Sequence changes in a minibinder against a YfcL family protein

Target, a YfcL family protein from Gammaproteobacteria: MSDPFAQRAKAVQQTLLVMEQNAADGELFALGYMIPQIALVQEMAEYDPAEVDADDFDATYWQWLESTFAQDNMSDADQEQIAQLWQTAAARADL

Starting binder: SIPELMKEVLAALEEINVARPGSDEEILEEMQEAAEEIVERLGFDEEMLEHVLNLVENFFEKNL

This is the structural model for those sequences.
Amino acid sequence: MSDPFAQRAKAVQQTLLVMEQNAADGELFALGYMIPQIALVQEMAEYDPAEVDADDFDATYWQWLESTFAQDNMSDADQEQIAQLWQTAAARADL
Amino acid sequence: SIPELMKEVLAALEEINVARPGSDEEILEEMQEAAEEIVERLGFDEEMLEHVLNLVENFFEKNL
């Protein structure tokens, strides 16, 4: 059974890992926060693989990150950096 | 929590990088040992440890 949600999760994870390999030291906190959240979203999400797509992963992952920002009292600067890195990762994972 | 883990790991890496205690190989080993201790103390699993150790290598290589 094809699972485009899980396939997108894997593509995003690999993209973020490459970004971390090439990152400046100032980006490491944000990337270290983002990368393990992929697995948590996959474990926590309840979906029918036939009824979801890659866009559903992207929306779920970002909503998850926003909820964790509040729980973790993330600064506005860190949230902005993560948002910019997410936009980059999402675009690169299409390629 | 993940931000606590990342703050502690990165602080330890920066401290070791500034001190540069020995050869490059000894510096990397010290960074890895510090990261392992933090991951274990904060109760994260082996998947998190694998990610953190990969991050340590990336940090080390950029700061050679």

The structures and the effects of every change were inferred from computer predictions, not measured.

The first variant had glycine in place of Pro3, in the binder's first helix, and the modelled interface improved. Proline had rested against target Phe29, Tyr33 and Asp72, which glycine only grazed. Binder Ser1 gained a hydrogen bond to target Asp72, and binder Asn54 and Asn58 took over from His51 in hydrogen bonding to target Glu20. Removing the rigid ring may have let the binder settle differently. This variant became the template, the design on which further changes were made.

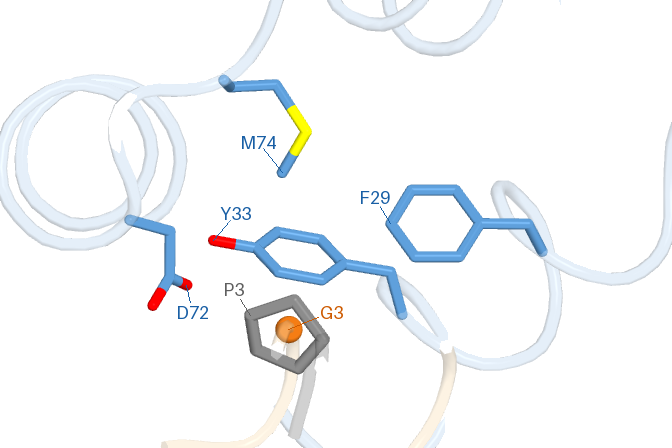
Glycine in place of Pro3, with the old residue gray, the new one orange, and target Phe29, Tyr33, Asp72 and Met74 blue. Dashes in these pictures mark polar contacts in a single prediction; a bond that most other predictions lack is treated as absent in the text.

Alanine in place of His51 and glutamine in place of Asn54, both in the third helix, scored far below the template. His51 had lain against target Gly32, Ile35 and Pro36 and hydrogen bonded to the Gly32 backbone, while Asn54 had bonded to target Glu20. The variant could not be placed reliably on the target, and either change could have been responsible.

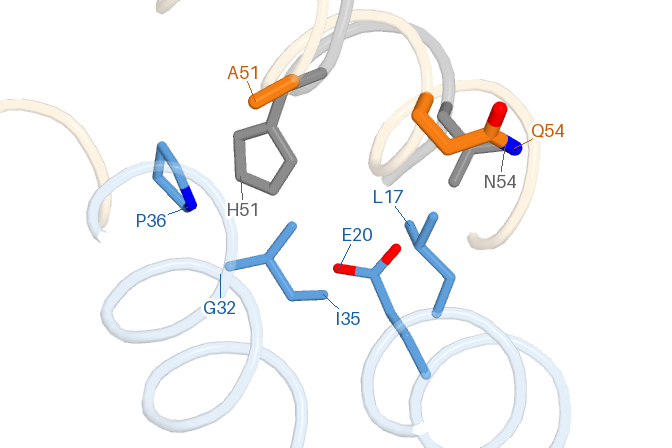
The changes of His51 to alanine and Asn54 to glutamine, with target Leu17, Glu20, Gly32, Ile35 and Pro36.

Histidine in place of Ile2, at the start of the first helix, was predicted to be very harmful. Isoleucine had touched target Tyr33, Pro36 and Gln37. Histidine lost Pro36, and a new hydrogen bond from the binder's Gly3 backbone to target Asp72 did not compensate. A flat, polar ring probably fitted this largely nonpolar patch less well than a branched hydrocarbon.

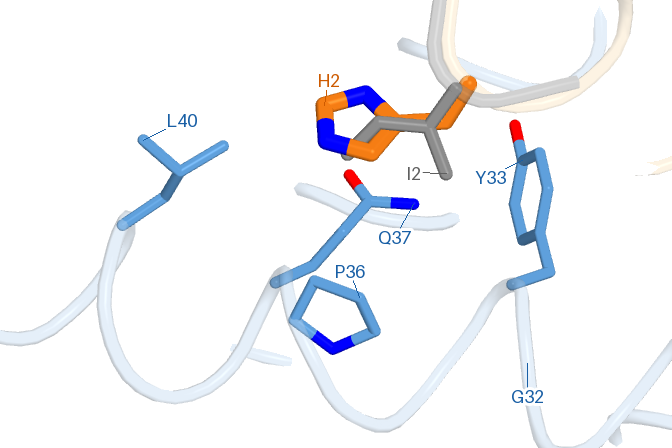
Histidine in place of Ile2, shown with target Tyr33, Pro36 and Gln37.

With isoleucine in place of Leu10, further along the first helix, the modelled interface was essentially unchanged. Both side chains sat against target Leu28 and Phe29, suggesting that this hydrophobic surface accepted either branching pattern at the same size. The template kept its leucine.

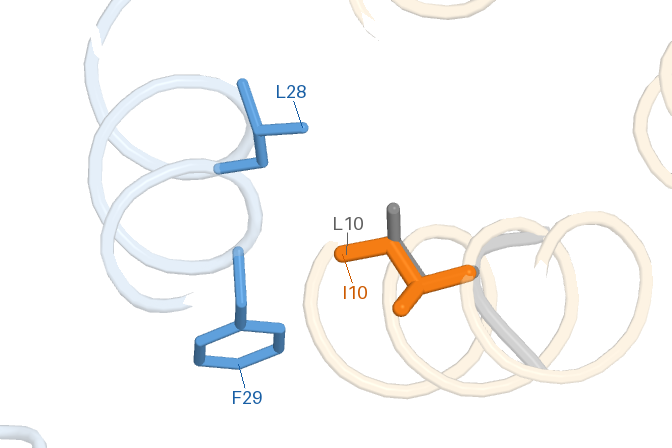
Isoleucine in place of Leu10, beside target Leu28 and Phe29.

A variant with valine in place of Ile2 and lysine in place of Asn63, at opposite ends of the binder chain, scored below the template. The shorter valine kept target Tyr33 but no longer reached Pro36 or Gln37. Lysine exchanged the asparagine's hydrogen bond to target Asp25 for a salt bridge. The lost packing echoed the histidine variant and seemed the likelier cause, although the two changes were not separated.

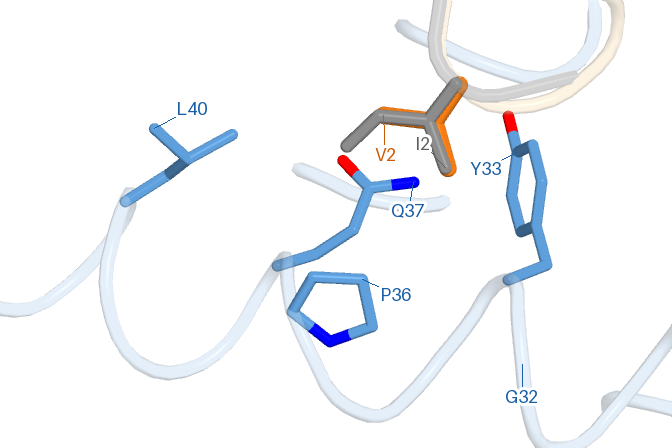
Valine in place of Ile2, shown with target Tyr33, Pro36 and Gln37.

When phenylalanine was put in place of Leu55, in the third helix, the modelled interface deteriorated sharply. Leucine had only brushed target Glu20, Leu28 and Gly32, whereas the ring pressed on Leu28 and Gly32. Although binder Gly3 and Lys62 gained contacts, binder Leu10 lost target Leu28, and binder Asn63 lost its hydrogen bond to target Asp25. The added bulk apparently made its own contacts at the expense of others.

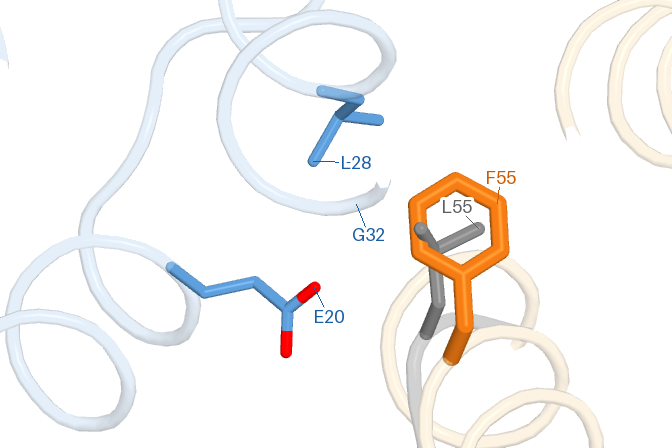
Phenylalanine in place of Leu55, with target Glu20, Leu28 and Gly32.

Lysine in place of Gly3, combined with histidine in place of Phe60 in the third helix, was predicted to be helpful. Where glycine had made only glancing contact, lysine lay along target Phe29, Tyr33, Asp72 and Met74 and hydrogen bonded to the backbone of target Asp72 and Asn73. Binder Ser1 lost its bond to target Asp72. Lysine plausibly suited the site because its hydrocarbon stem can cover aromatic rings while its amino group reaches backbone carbonyls. Neither residue at binder position 60 made lasting contact with the target, so lysine was the more obvious explanation, but it was never tested alone. Both changes entered the template.

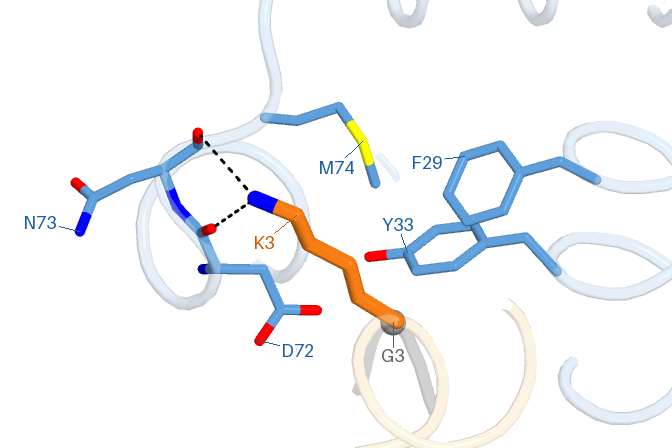
Lysine in place of Gly3, with target Phe29, Tyr33, Asp72, Asn73 and Met74.

Tryptophan in place of Leu55 scored far below the new template. Leucine had leaned on target Glu20, and tryptophan added packing against target Leu28 and a hydrogen bond to its backbone. Binder Lys62 also reached that leucine, but binder Leu10 came away from target Leu28 and Phe29, and binder Phe59 from target Asp25. A large ring here again seemed to displace other side chains from the target.

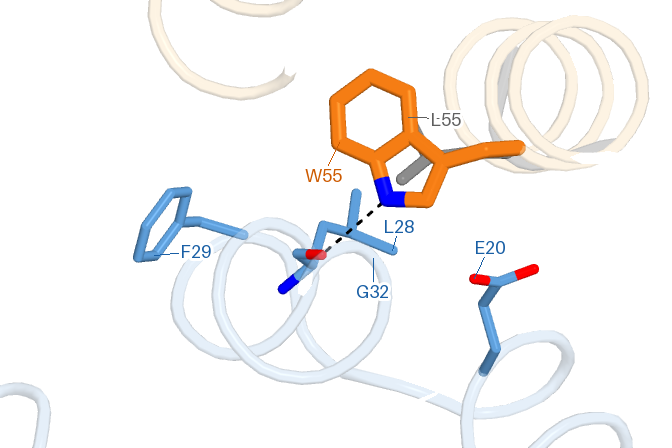
Tryptophan in place of Leu55, with target Glu20, Leu28, Phe29 and Gly32.

Aspartate in place of Glu47 and glutamine in place of Met48, early in the third helix, were together predicted to be harmless. The shorter acid no longer sat near the like charge of target Glu43, and glutamine covered target Pro36 as methionine had. Binder His51 gained contact with target Gly32 and a hydrogen bond to target Glu20, while binder Asn54 and Asn58 lost their bonds to that glutamate. Gains and losses may have cancelled, and neither change was kept.

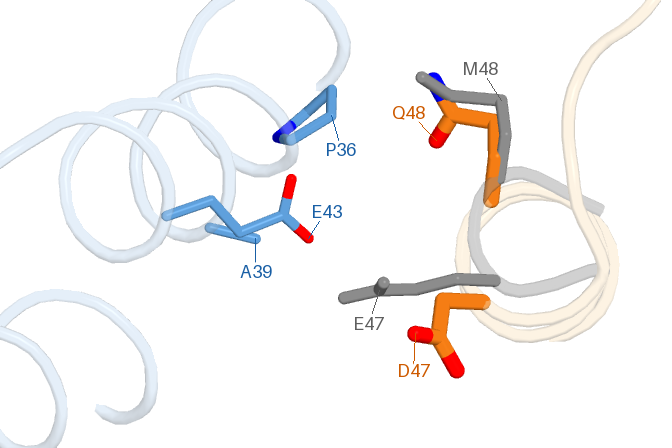
Glutamine in place of Met48 and aspartate in place of Glu47, with target Pro36, Ala39 and Glu43.

With threonine in place of Asn58, in the third helix, the modelled interface deteriorated. Threonine still touched target Gln21 but lacked the asparagine's hydrogen bond to target Glu20, and binder Leu55 also lost contact with that glutamate. Threonine's hydroxyl lies closer to the backbone than asparagine's amide and probably could not reach the carboxylate.

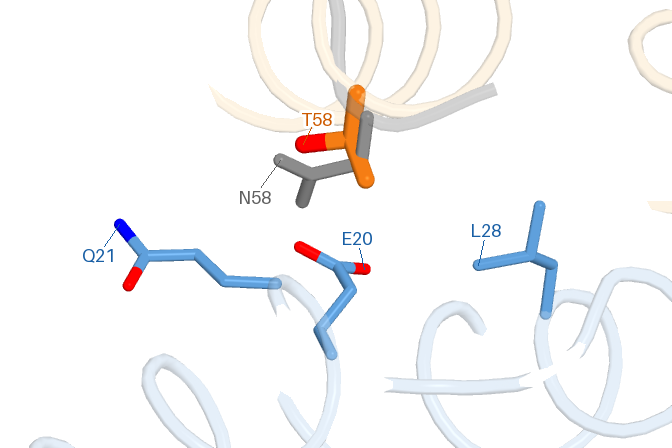
Threonine in place of Asn58, with target Glu20, Gln21 and Leu28.

Lysine in place of Glu4, in the first helix, scored about level with the template and was not adopted. Neither side chain engaged the target consistently, which probably explained why reversing the charge mattered so little.

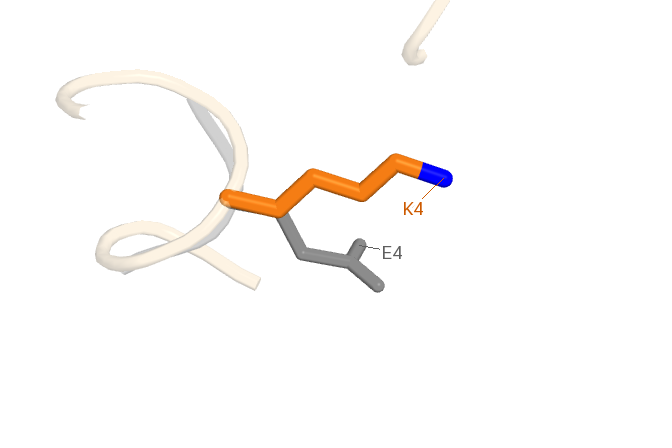
Lysine in place of Glu4, with no target residue near enough to be drawn.

Alanine in place of Ser1, just ahead of the first helix, and lysine in place of Leu55 were jointly predicted to be very harmful. Serine had only skimmed target Asp72, and leucine had rested on target Glu20. No dependable arrangement of the complex emerged for the variant. Partly burying a charge at position 55 was a plausible cause, despite the nearby glutamate, but a contribution from alanine could not be excluded.

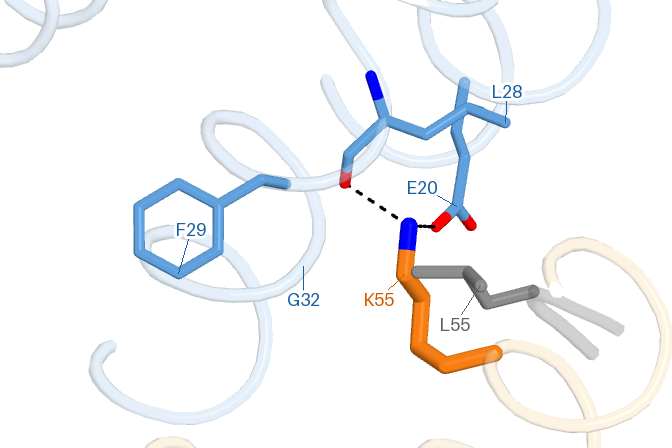
The change of Leu55 to lysine, with target Glu20, Leu28, Phe29 and Gly32.

Phenylalanine in place of Leu55 was tried again, now alongside Lys3 and His60, and scored below the template. The ring kept target Glu20 and added Leu28 and Gly32, and binder His51 and Lys62 made new contacts. However, binder Asn54 lost its hydrogen bond to target Glu20, while binder Phe59 and Lys62 lost packing against target Asp25 and Ala23, respectively. The penalty was smaller than before, but the ring still appeared to unsettle its neighbours.

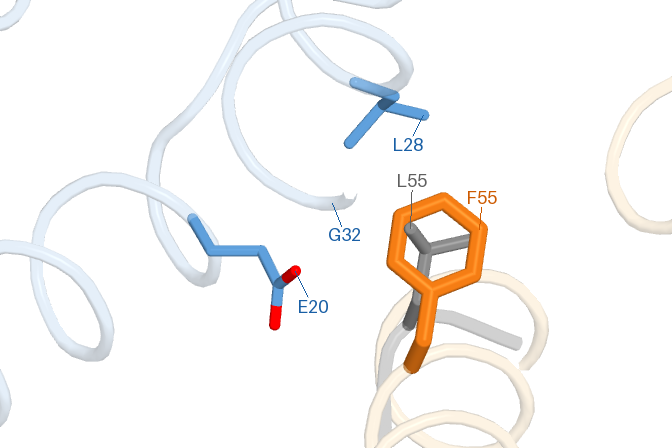
Phenylalanine in place of Leu55, shown with target Glu20, Leu28 and Gly32.

With glutamine in place of Ile2 and leucine in place of Met48, the modelled interface deteriorated greatly. Leucine preserved the methionine's contact with target Pro36, whereas glutamine held target Tyr33 and Gln37 but lost Pro36. The same loss had accompanied histidine and valine, which pointed to binder position 2 without ruling out an effect of the leucine.

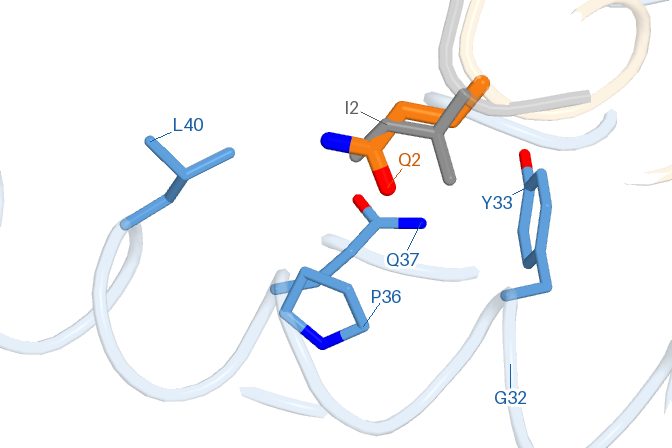
Glutamine in place of Ile2, shown with target Tyr33, Pro36 and Gln37.

Threonine in place of Asn58, paired with tyrosine in place of the neighbouring Phe59, was predicted to be harmful. Threonine made only faint contact with target Glu20, Gln21 and Leu28, and both the hydrogen bond and binder Leu55's contact with target Glu20 disappeared again. Tyrosine kept the phenylalanine's contact with target Leu28 but lost Asp25. Since threonine alone had been unfavorable, the tyrosine's own effect remained unclear.

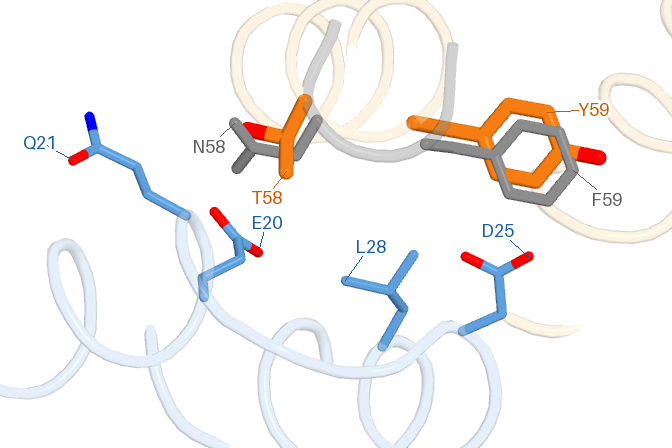
Threonine in place of Asn58 and tyrosine in place of Phe59, with target Glu20, Gln21, Asp25 and Leu28.

Tyrosine in place of Met6, in the first helix, scored far below the template. Methionine had fitted against target Phe29 and Gly32, where the absence of a side chain allows a close approach to the target helix. The variant's position on the target was too uncertain to assign contacts. A rigid, polar-tipped ring may not have fitted a space occupied by a slim, flexible chain.

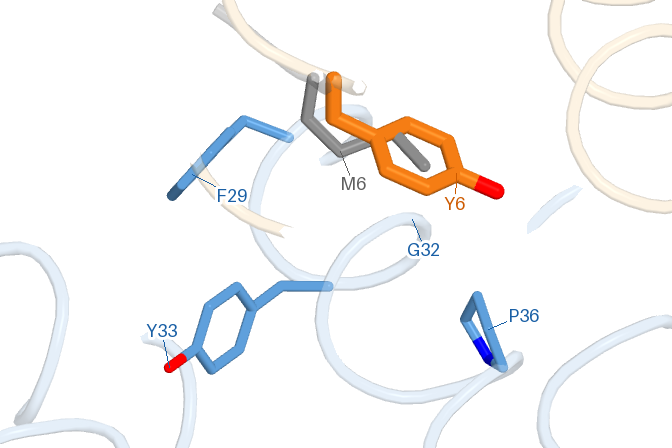
The change of Met6 to tyrosine, with target Phe29, Gly32, Tyr33 and Pro36.

Threonine in place of Met6 together with tryptophan in place of Leu10 made the modelled interface deteriorate severely. Between them, the original residues had covered target Leu28, Phe29 and Gly32, and the variant found no convincing placement. Threonine may have left a gap, tryptophan may have crowded the surface, or both.

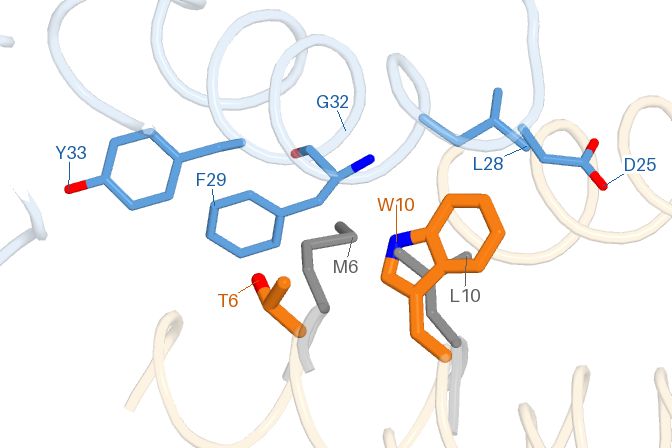
Threonine in place of Met6 and tryptophan in place of Leu10, overlaid on the template's pose, with target Asp25, Leu28, Phe29, Gly32 and Tyr33.

Leucine in place of Glu47 was predicted to be harmless, with no clear benefit. It removed a negative charge near target Glu43 and made only marginal contact with target Ala39. As the aspartate variant had also suggested, that repulsion probably cost little. The template kept its glutamate.

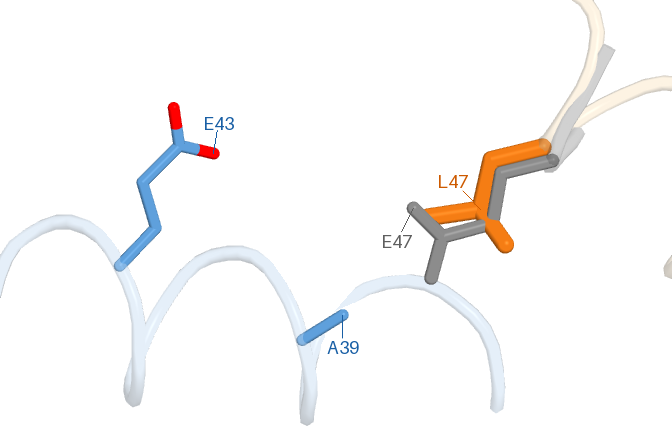
Leucine in place of Glu47, with target Ala39 and Glu43.

The best design overall carried lysine in place of the original Pro3 and histidine in place of Phe60. It scored far above the starting binder, and its interface was predicted with confidence.

Final binder: SIKELMKEVLAALEEINVARPGSDEEILEEMQEAAEEIVERLGFDEEMLEHVLNLVENFHEKNL

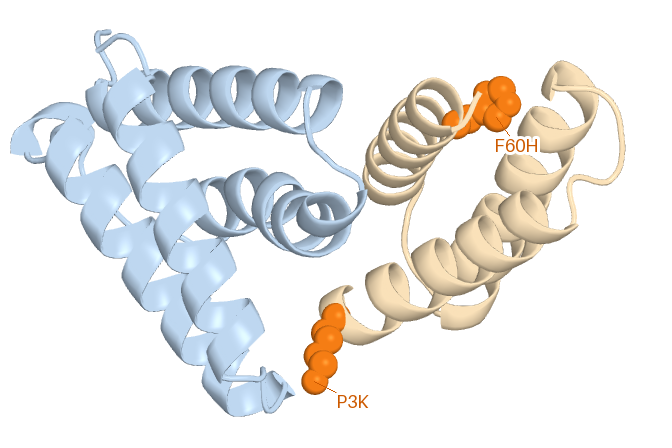
The whole final complex, with the target pale blue, the binder pale orange and the side chains that differ from the start as orange spheres.

On the binder's first helix, the predictions favored nonaromatic, hydrophobic side chains: isoleucine at position 2 to span target Tyr33, Pro36 and Gln37, methionine at 6 against target Phe29 and Gly32, and leucine or isoleucine at 10 over target Leu28 and Phe29. The best design added lysine at 3, which combined packing with hydrogen bonds to the target backbone at Asp72 and Asn73. Binder Lys7, never varied, lay on target Phe29 and formed a salt bridge with target Asp78.

On the third helix, the predictions favored a moderately sized leucine at 55 and an asparagine at 58 able to hydrogen bond to target Glu20, with binder His51 and Asn54 best retained as a pair. Binder Phe59, Lys62 and Asn63 completed the contact with the target between Gln21 and Leu28, though none was changed alone. Binder positions 4 and 47 were tolerant. The changes to avoid were shorter or polar residues at 2, aromatic rings at 6 or 55, threonine at 58 and, less certainly, lysine at 55 or tryptophan at 10. Extra contacts from a bulkier side chain brought no predicted benefit when they came with losses elsewhere in the interface.